Minibinder variants against a TfoX N-terminal domain-containing protein

The target is a TfoX N-terminal domain-containing protein from Actinomycetota.

Target sequence: MDDPKAHYDEIADELVAENPEVQLGQMMGMPCIKAGGKMIAGIWEEEMVFKLPDEAVREQALALAGAHLFAPGKRGRAFKEWVQVPAAHMSEWPRFADEAVRLRSI

Starting binder sequence: SIIEEILEELEERIEELKDEDAREEFMMQLVLIEAKYDNAIELAKSGKVSGEKIKRLYMKVVKLIVQLVVSLKEQMRYDFEEELNQ

Predicted starting complex, target first:
């Protein structure tokens, strides 16, 4: 299956099923995954974004071709702990979703 | 424009928040609103979308801005109260 949104939905549903404090939501219309009320992941322009506070994990995500710090819009503001991972690497999305949940309290 | 001025003011107010987690969350909300506003501007410039639809897009941006302002004021009140208790 190559539909990025469908893959995101599967990951999100699995996280909710496996983690009592994980819930789905939206931030200003962007679908997102929350843990304890705080956004830890989402989907932007058919690419997943993950909050990865641990530098080693973040560098692993950034090493994927086309991955970059999340900087939505045209104004160039990047979020230093948020990585946007292209749909070409959607096989990696479940791993980084699990990491985002694990790292939520840092 | 008035919307752009408000967004710039909100950015400055958000940068003043002392709680790092809150500051990041409000900044994310602001940047997502800015993306919606920029999209509406591009559609308006294209001339391919009716003026009525453009007005509705701007109204949606304004509603989101109001939502952000209300939440931000509560955060700023909380920060001020914490300062007085130290």
């Amino acid at each position: 299956m190559d539909d990025p949104k469908a893959h995101y939905d599967e990951i999100a549903d699995e996280l909710v099923a496996e983690n009592p404090e994980v819930q789905l939501g939206q931030m200003m219309g962007m679908p997102c995954i929350k843990a304890g009320g705080k956004m830890i992941a989402g989907i932007w322009e058919e690419e997943m974004v993950f909050k990865l506070p641990d530098e080693a994990v973040r560098e692993q995500a950034l090493a994927l071709a086309g991955a970059h710090l999340f900087a939505p819009g045209k104004r160039g503001r990047a979020f230093k702990e948020w990585v946007q991972v292209p749909a070409a690497h959607m096989s990696e999305w479940p791993r980084f979703a699990d990491e985002a949940v694990r790292l939520r309290s840092i | 424009s008035i919307i752009e001025e408000i967004l710039e003011e909100l950015e400055e107010r958000i940068e003043e928040l002392k709680d790092e987690d809150a500051r990041e969350e409000f900044m994310m909300q602001l940047v997502l609103i800015e993306a919606k506003y920029d999209n509406a501007i591009e559609l308006a410039k294209s001339g391919k979308v009716s003026g009525e639809k453009i007005k509705r897009l701007y109204m949606k941006v304004v509603k989101l801005i109001v939502q952000l302002v209300v939440s931000l004021k509560e955060q700023m009140r909380y920060d001020f109260e914490e300062e007085l208790n130290q």

None of these binders has been made or assayed; all structures and effects on binding are predictions.

1. The first variant is E11W/M28L/L32G. Binder Glu11 pairs with target Arg77, while binder Met28 and Leu32 in helix 2 lie against the target's methionines and aromatics, including Phe70, Trp82 and Trp44. Computed binding goes down, and the starting design remains the running best. Trp11 rests on target Arg77 without a salt bridge, Leu28 misses target Phe70 and Trp82, and Gly32 leaves its patch almost bare. Lost hydrophobic contact is a likely cause.

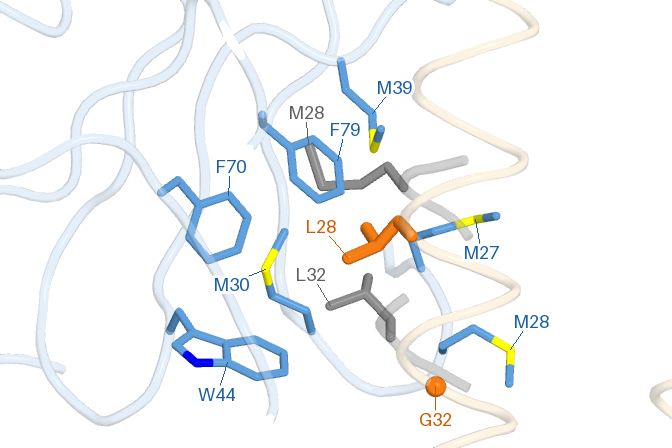
M28L and L32G near target Met27, Met28, Trp44 and Phe79, with old side chains gray, new ones orange and target residues blue. The close-ups each come from a single predicted structure, whose polar contacts are dashed; the discussion ignores those that don't recur across predictions.

2. A35G removes the binder methyl group that touches target Trp44. Computed binding is essentially unchanged, and the mutation is not kept. Gly35 has no lasting contact, but binder Lys36 gains a hydrogen bond to the target Met28 backbone, which may compensate.

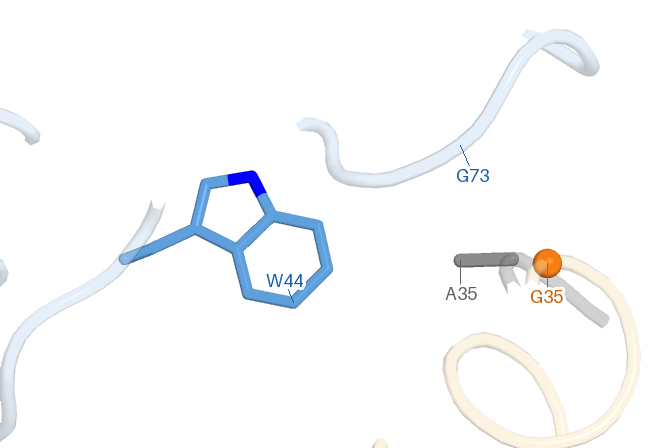
A35G beside target Trp44 and Gly73.

3. E11D/E24A/E34Q alters binder glutamates that pair with target Arg77, Lys51 and Arg75, respectively; Glu24 also hydrogen-bonds to target Trp82. The variant is predicted to weaken binding greatly. Asp11 keeps its salt bridge, but Ala24 only grazes target Phe79 and Gln34 has no partner, so the two lost charges are the likelier cause.

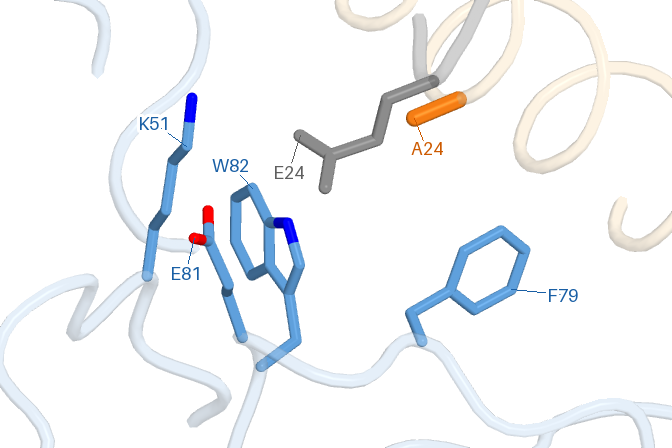
E24A with target Lys51, Phe79, Glu81 and Trp82.

4. E24D/M28A/L32I changes the binder's link to target Lys51 and Trp82, along with both hydrophobic residues that meet target Met27. Computed binding drops sharply. The shorter Asp24 pairs with target Lys80 instead, Ala28 retains only target Phe79, and Ile32 trades target Met27 and Pro72 for Phe70 and Phe79. Shortened side chains at 24 and 28 could both contribute.

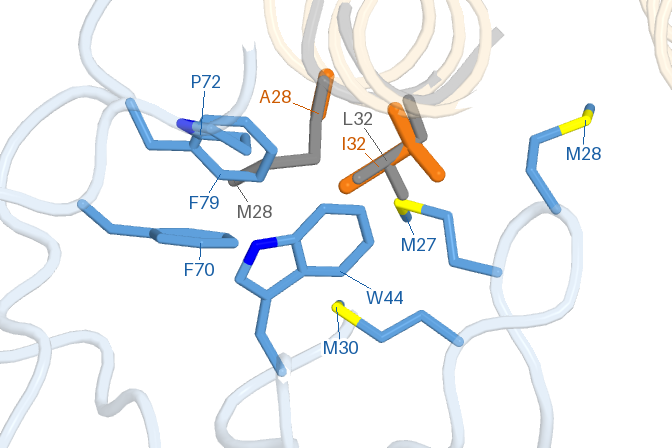
L32I and M28A among target Met27, Met30, Trp44, Phe70 and Phe79.

5. E24W puts a large ring in place of the binder carboxylate that meets target Lys51 and Trp82. This alone is predicted to weaken binding severely. Trp24 lies against target Met39, Phe70, Phe79 and Trp82, the binder shifts, and its Met28 loses target Met39 and Phe79. The ring seems to compete for that hydrophobic site while giving up the polar links.

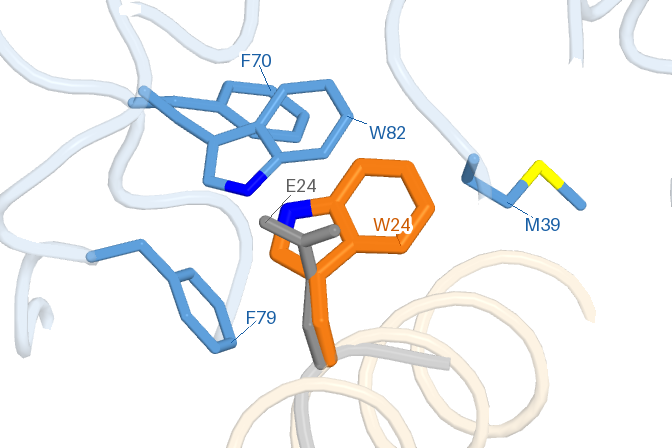
E24W with target Met39, Phe70, Phe79 and Trp82, the old binder superimposed on the new pose.

6. M28Y replaces the binder methionine seated among target Met27, Met39, Phe70, Phe79 and Trp82. Computed binding goes down a long way. Tyr28 keeps all these neighbours except Phe70 and hydrogen-bonds to Trp82, while binder Met27 loses target Phe79. The contacts hardly explain so large a fall; a rigid ring with a polar tip may fit poorly here.

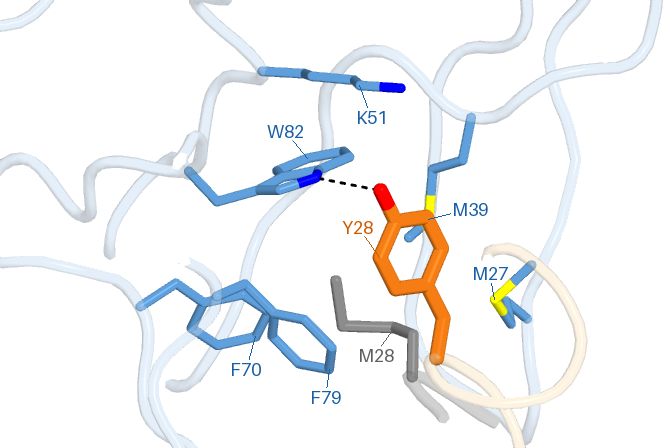
M28Y with target Met27, Met39, Phe70, Phe79 and Trp82.

7. E24D/M28Y/L64M changes the binder's partner for target Lys51, its methionine beside target Phe79, and helix 3 Leu64, which touches target Met28. Predicted binding is far weaker. The complex cannot be modelled reliably, so no new contacts can be read, though the result agrees with that of M28Y alone.

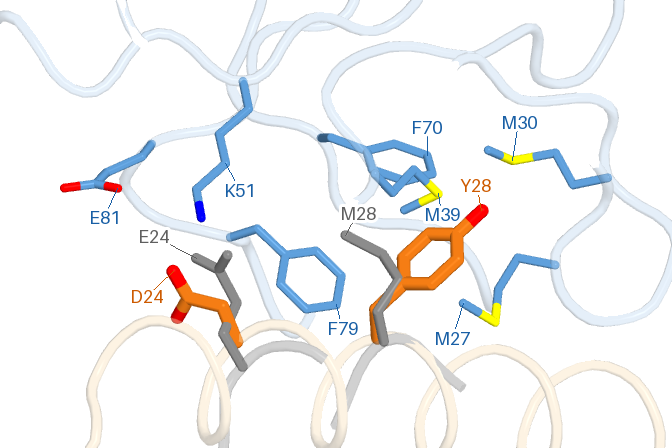
M28Y and E24D near target Met39, Lys51, Phe70 and Phe79.

8. In E15R/L32E/L64Y, the original binder residues pair with target Arg77, cover the patch around target Met30 and Trp44, and touch target Met28, respectively. Computed binding falls steeply. Arg15 only brushes the like-charged target Arg77, Glu32 sits among the target's methionines and Trp44, and Tyr64 still meets target Met28. A lost salt bridge and a charge in oily surroundings are both plausible costs.

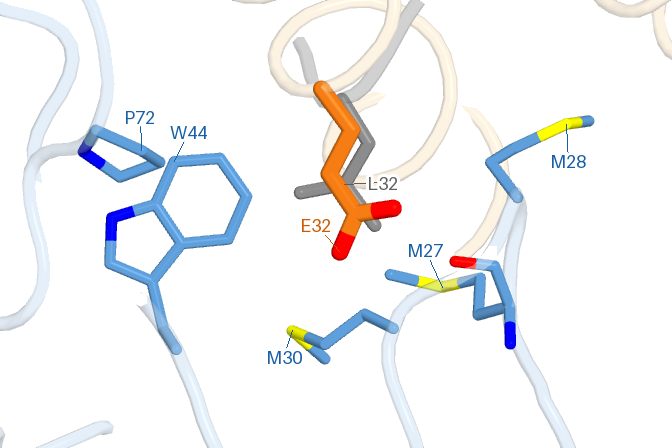
L32E with target Met27, Met28, Met30, Trp44 and Pro72.

9. M28I puts a branched side chain where binder Met28 meets target Met27, Met39, Phe70, Phe79 and Trp82. It is predicted to strengthen binding and becomes the running best. Ile28 keeps these contacts except Phe70, and binder Glu4 gains a salt bridge to target Arg75. Isoleucine may fill the site with less flexibility to lose than methionine, though the contacts do not settle this.

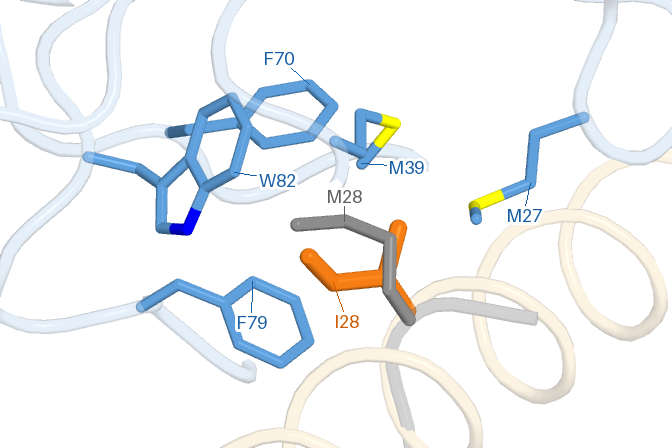
M28I with target Met27, Met39, Phe70, Phe79 and Trp82.

10. E25A/Q29F/L32I, built on the M28I design, alters three binder residues that touch target Met27; Glu25 also hydrogen-bonds to the target Met39 backbone. Computed binding goes down. Ala25 cannot form that bond, Phe29 adds target Met39, and Ile32 loses target Met27 and Pro72. Binder Ile28 loses target Met27 too, suggesting that this residue is left poorly covered.

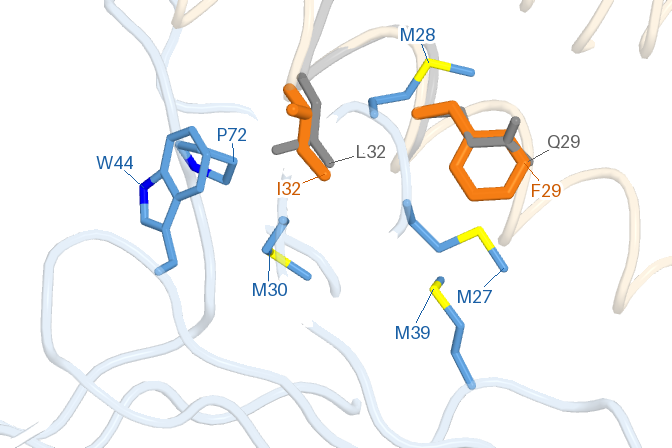
L32I and Q29F near target Met27, Met28, Met39 and Trp44.

11. I28W enlarges the binder residue facing target Met27, Met39, Phe79 and Trp82. The mutation is predicted to weaken binding. Trp28 additionally reaches target Met30, Val49 and Phe70, but binder Glu4 and Glu15 lose their salt bridges and Glu25 its backbone hydrogen bond. The ring may gain its contacts by unsettling the surrounding interface.

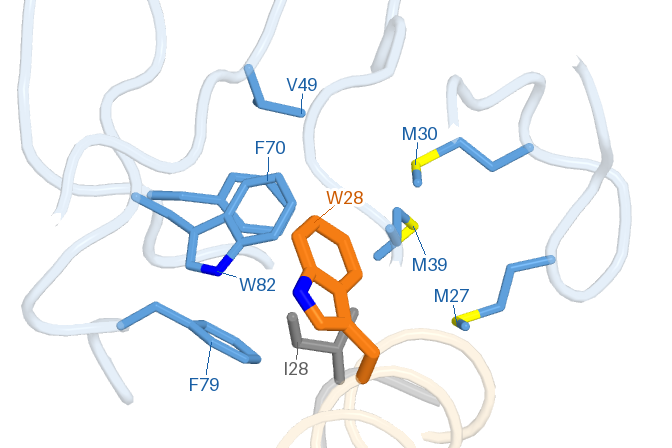
I28W among target Met27, Met30, Met39, Val49, Phe70, Phe79 and Trp82.

12. E11K/E34F/Y37E acts on the binder's partners for a basic target loop: Glu11 pairs with target Arg77, Glu34 pairs with target Arg75, and Tyr37 grazes that same Arg75. Computed binding declines. None of the new residues holds a contact, which suggests that the arginines favor acids at 11 and 34 and that one at 37 is no substitute.

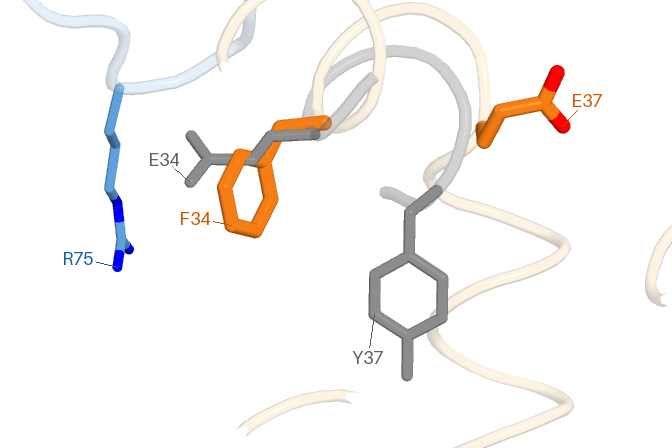
E34F and Y37E near target Arg75.

13. D21E/L64F/Q67H changes binder Asp21, paired with target Lys38 and Lys51, and two helix 3 residues beside target Met28. Predicted binding stays about level, and the running best stands. Glu21 still touches target Lys38 but pairs with target Arg104, while Phe64 and His67 both rest on target Met28. Gains and losses may simply cancel.

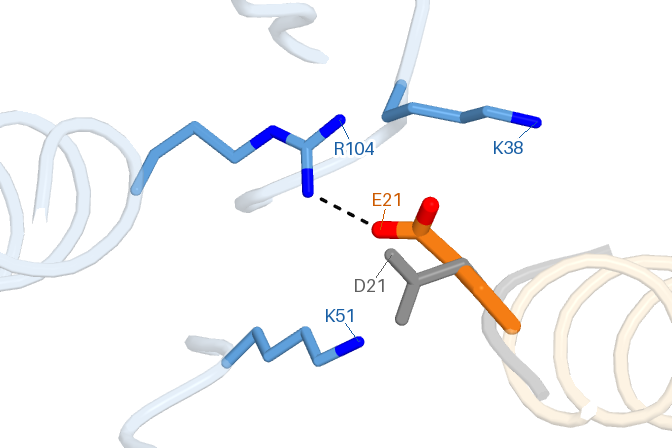
D21E with target Lys38, Lys51 and Arg104.

14. In V31S/I54V/L64F, binder Val31 lies against target Pro72, Arg77 and Phe79, Ile54 has no target contact, and Leu64 touches target Met28. Computed binding goes up, and all three mutations join M28I in the running best. Ser31 keeps target Pro72 and Phe79 and hydrogen-bonds to Arg77, which also gains binder Glu34 as a partner while losing Glu15. Phe64 stays on target Met28, and Val54 remains uninvolved. A small hydroxyl plausibly suits the arginine, but no variant isolates its effect.

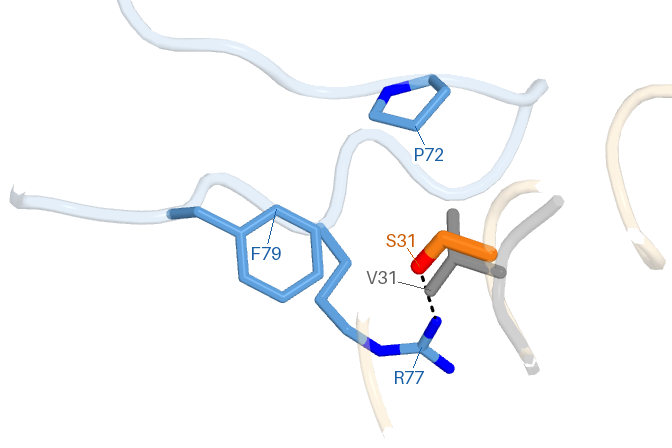
V31S with target Pro72, Arg77 and Phe79.

15. L30M/I33F/E42L replaces binder Leu30, which grazes target Arg77, Ile33, which touches target Met28, and Glu42, which pairs with target Lys74. The combination is predicted to weaken binding. Met30 stays peripheral, Phe33 hardly reaches target Met28, and Leu42 makes no contact. Binder Asp38 also loses its hydrogen bond to the target Lys74 backbone, so a looser hold on that loop may contribute.

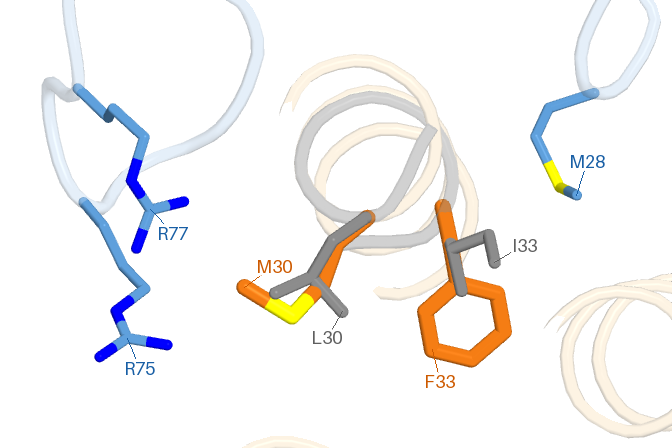
I33F and L30M near target Met28, Arg75 and Arg77.

16. L32W enlarges the binder leucine that spans target Met27, Met28, Met30, Trp44 and Pro72. Computed binding goes down markedly. Trp32 hydrogen-bonds to the target Met28 backbone and keeps Met28 and Trp44, but loses the others, and binder Ala35 parts from target Pro72. The ring is probably too bulky to settle where leucine does.

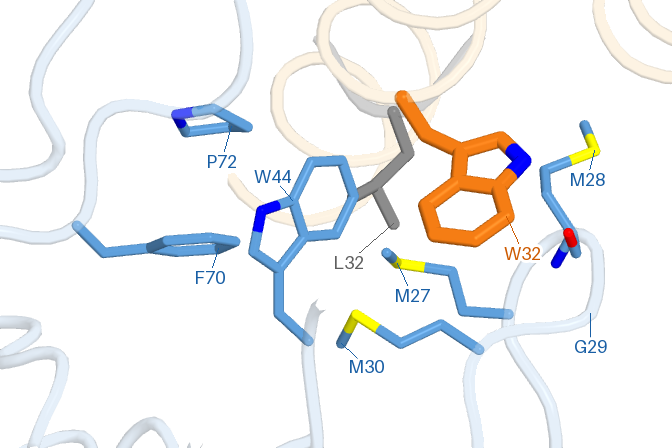
L32W with target Met27, Met28, Met30, Trp44 and Pro72.

17. E24D/S31L/F64Y alters the binder residues that bond to target Lys51 and Trp82, hydrogen-bond to target Arg77, and touch target Met28, respectively. Predicted binding is weaker. Asp24 meets only target Phe79, Leu31 keeps target Pro72 and Phe79 without the hydrogen bond, and Tyr64 stays on target Met28. The missing polar links at 24 and 31 are the likeliest explanation.

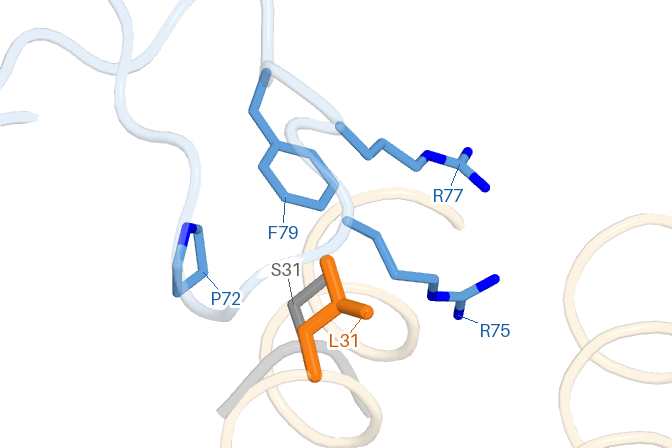
S31L with target Pro72, Arg75, Arg77 and Phe79.

18. K73A trims a binder lysine in helix 3 that has no lasting target contact. Computed binding barely moves, and the mutation is not kept. Ala73 is likewise away from the interface, which probably explains the indifference.

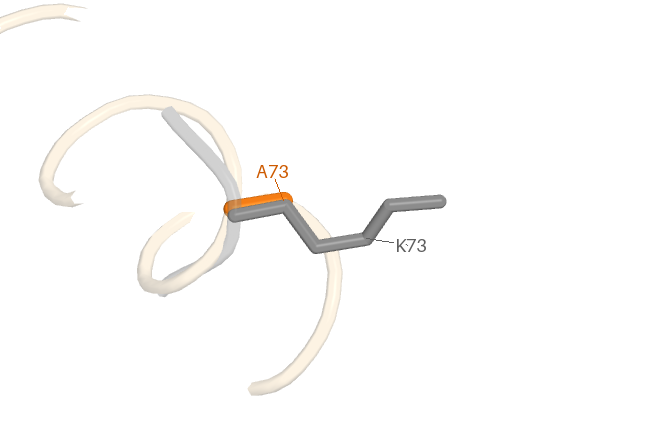
K73A, with no target residue near enough to be drawn.

The best design overall is variant 14, carrying M28I/V31S/I54V/L64F. It is predicted to bind more strongly than the starting design, with a confidently modelled interface.

Final binder sequence: SIIEEILEELEERIEELKDEDAREEFMIQLSLIEAKYDNAIELAKSGKVSGEKVKRLYMKVVKFIVQLVVSLKEQMRYDFEEELNQ

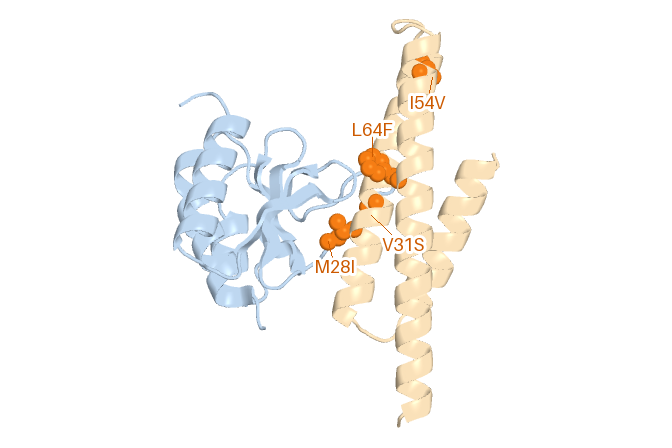
The final complex, with the target pale blue, the binder pale orange and the side chains that differ from the start as orange spheres.

The predictions favor a binder whose helix 2 lays medium-sized aliphatic side chains on the target's methionines and aromatics. Binder position 28 does best with isoleucine, against target Met27, Met39, Phe79 and Trp82, and position 32 with leucine, across target Met27, Met28, Met30, Trp44 and Pro72. Tyrosine or tryptophan at 28 and tryptophan at 32 each lower computed binding despite adding contacts or hydrogen bonds.

Around this core, the models favor acids facing the target's basic residues. Binder Glu24 reaches target Lys51 and Trp82, and every variant that replaces it, even with aspartate, loses predicted binding. Binder Glu11, Glu34 and Glu42 serve target Arg75, Arg77 and Lys74. Serine at binder position 31 and phenylalanine at 64 are favored only as part of a combination, while positions 35 and 73 tolerate trimming. The predictions argue against large rings at 24, 28 or 32 and, less firmly because the mutations came in groups, against very small or charged residues in the hydrophobic core and against removing acids opposite the basic loop.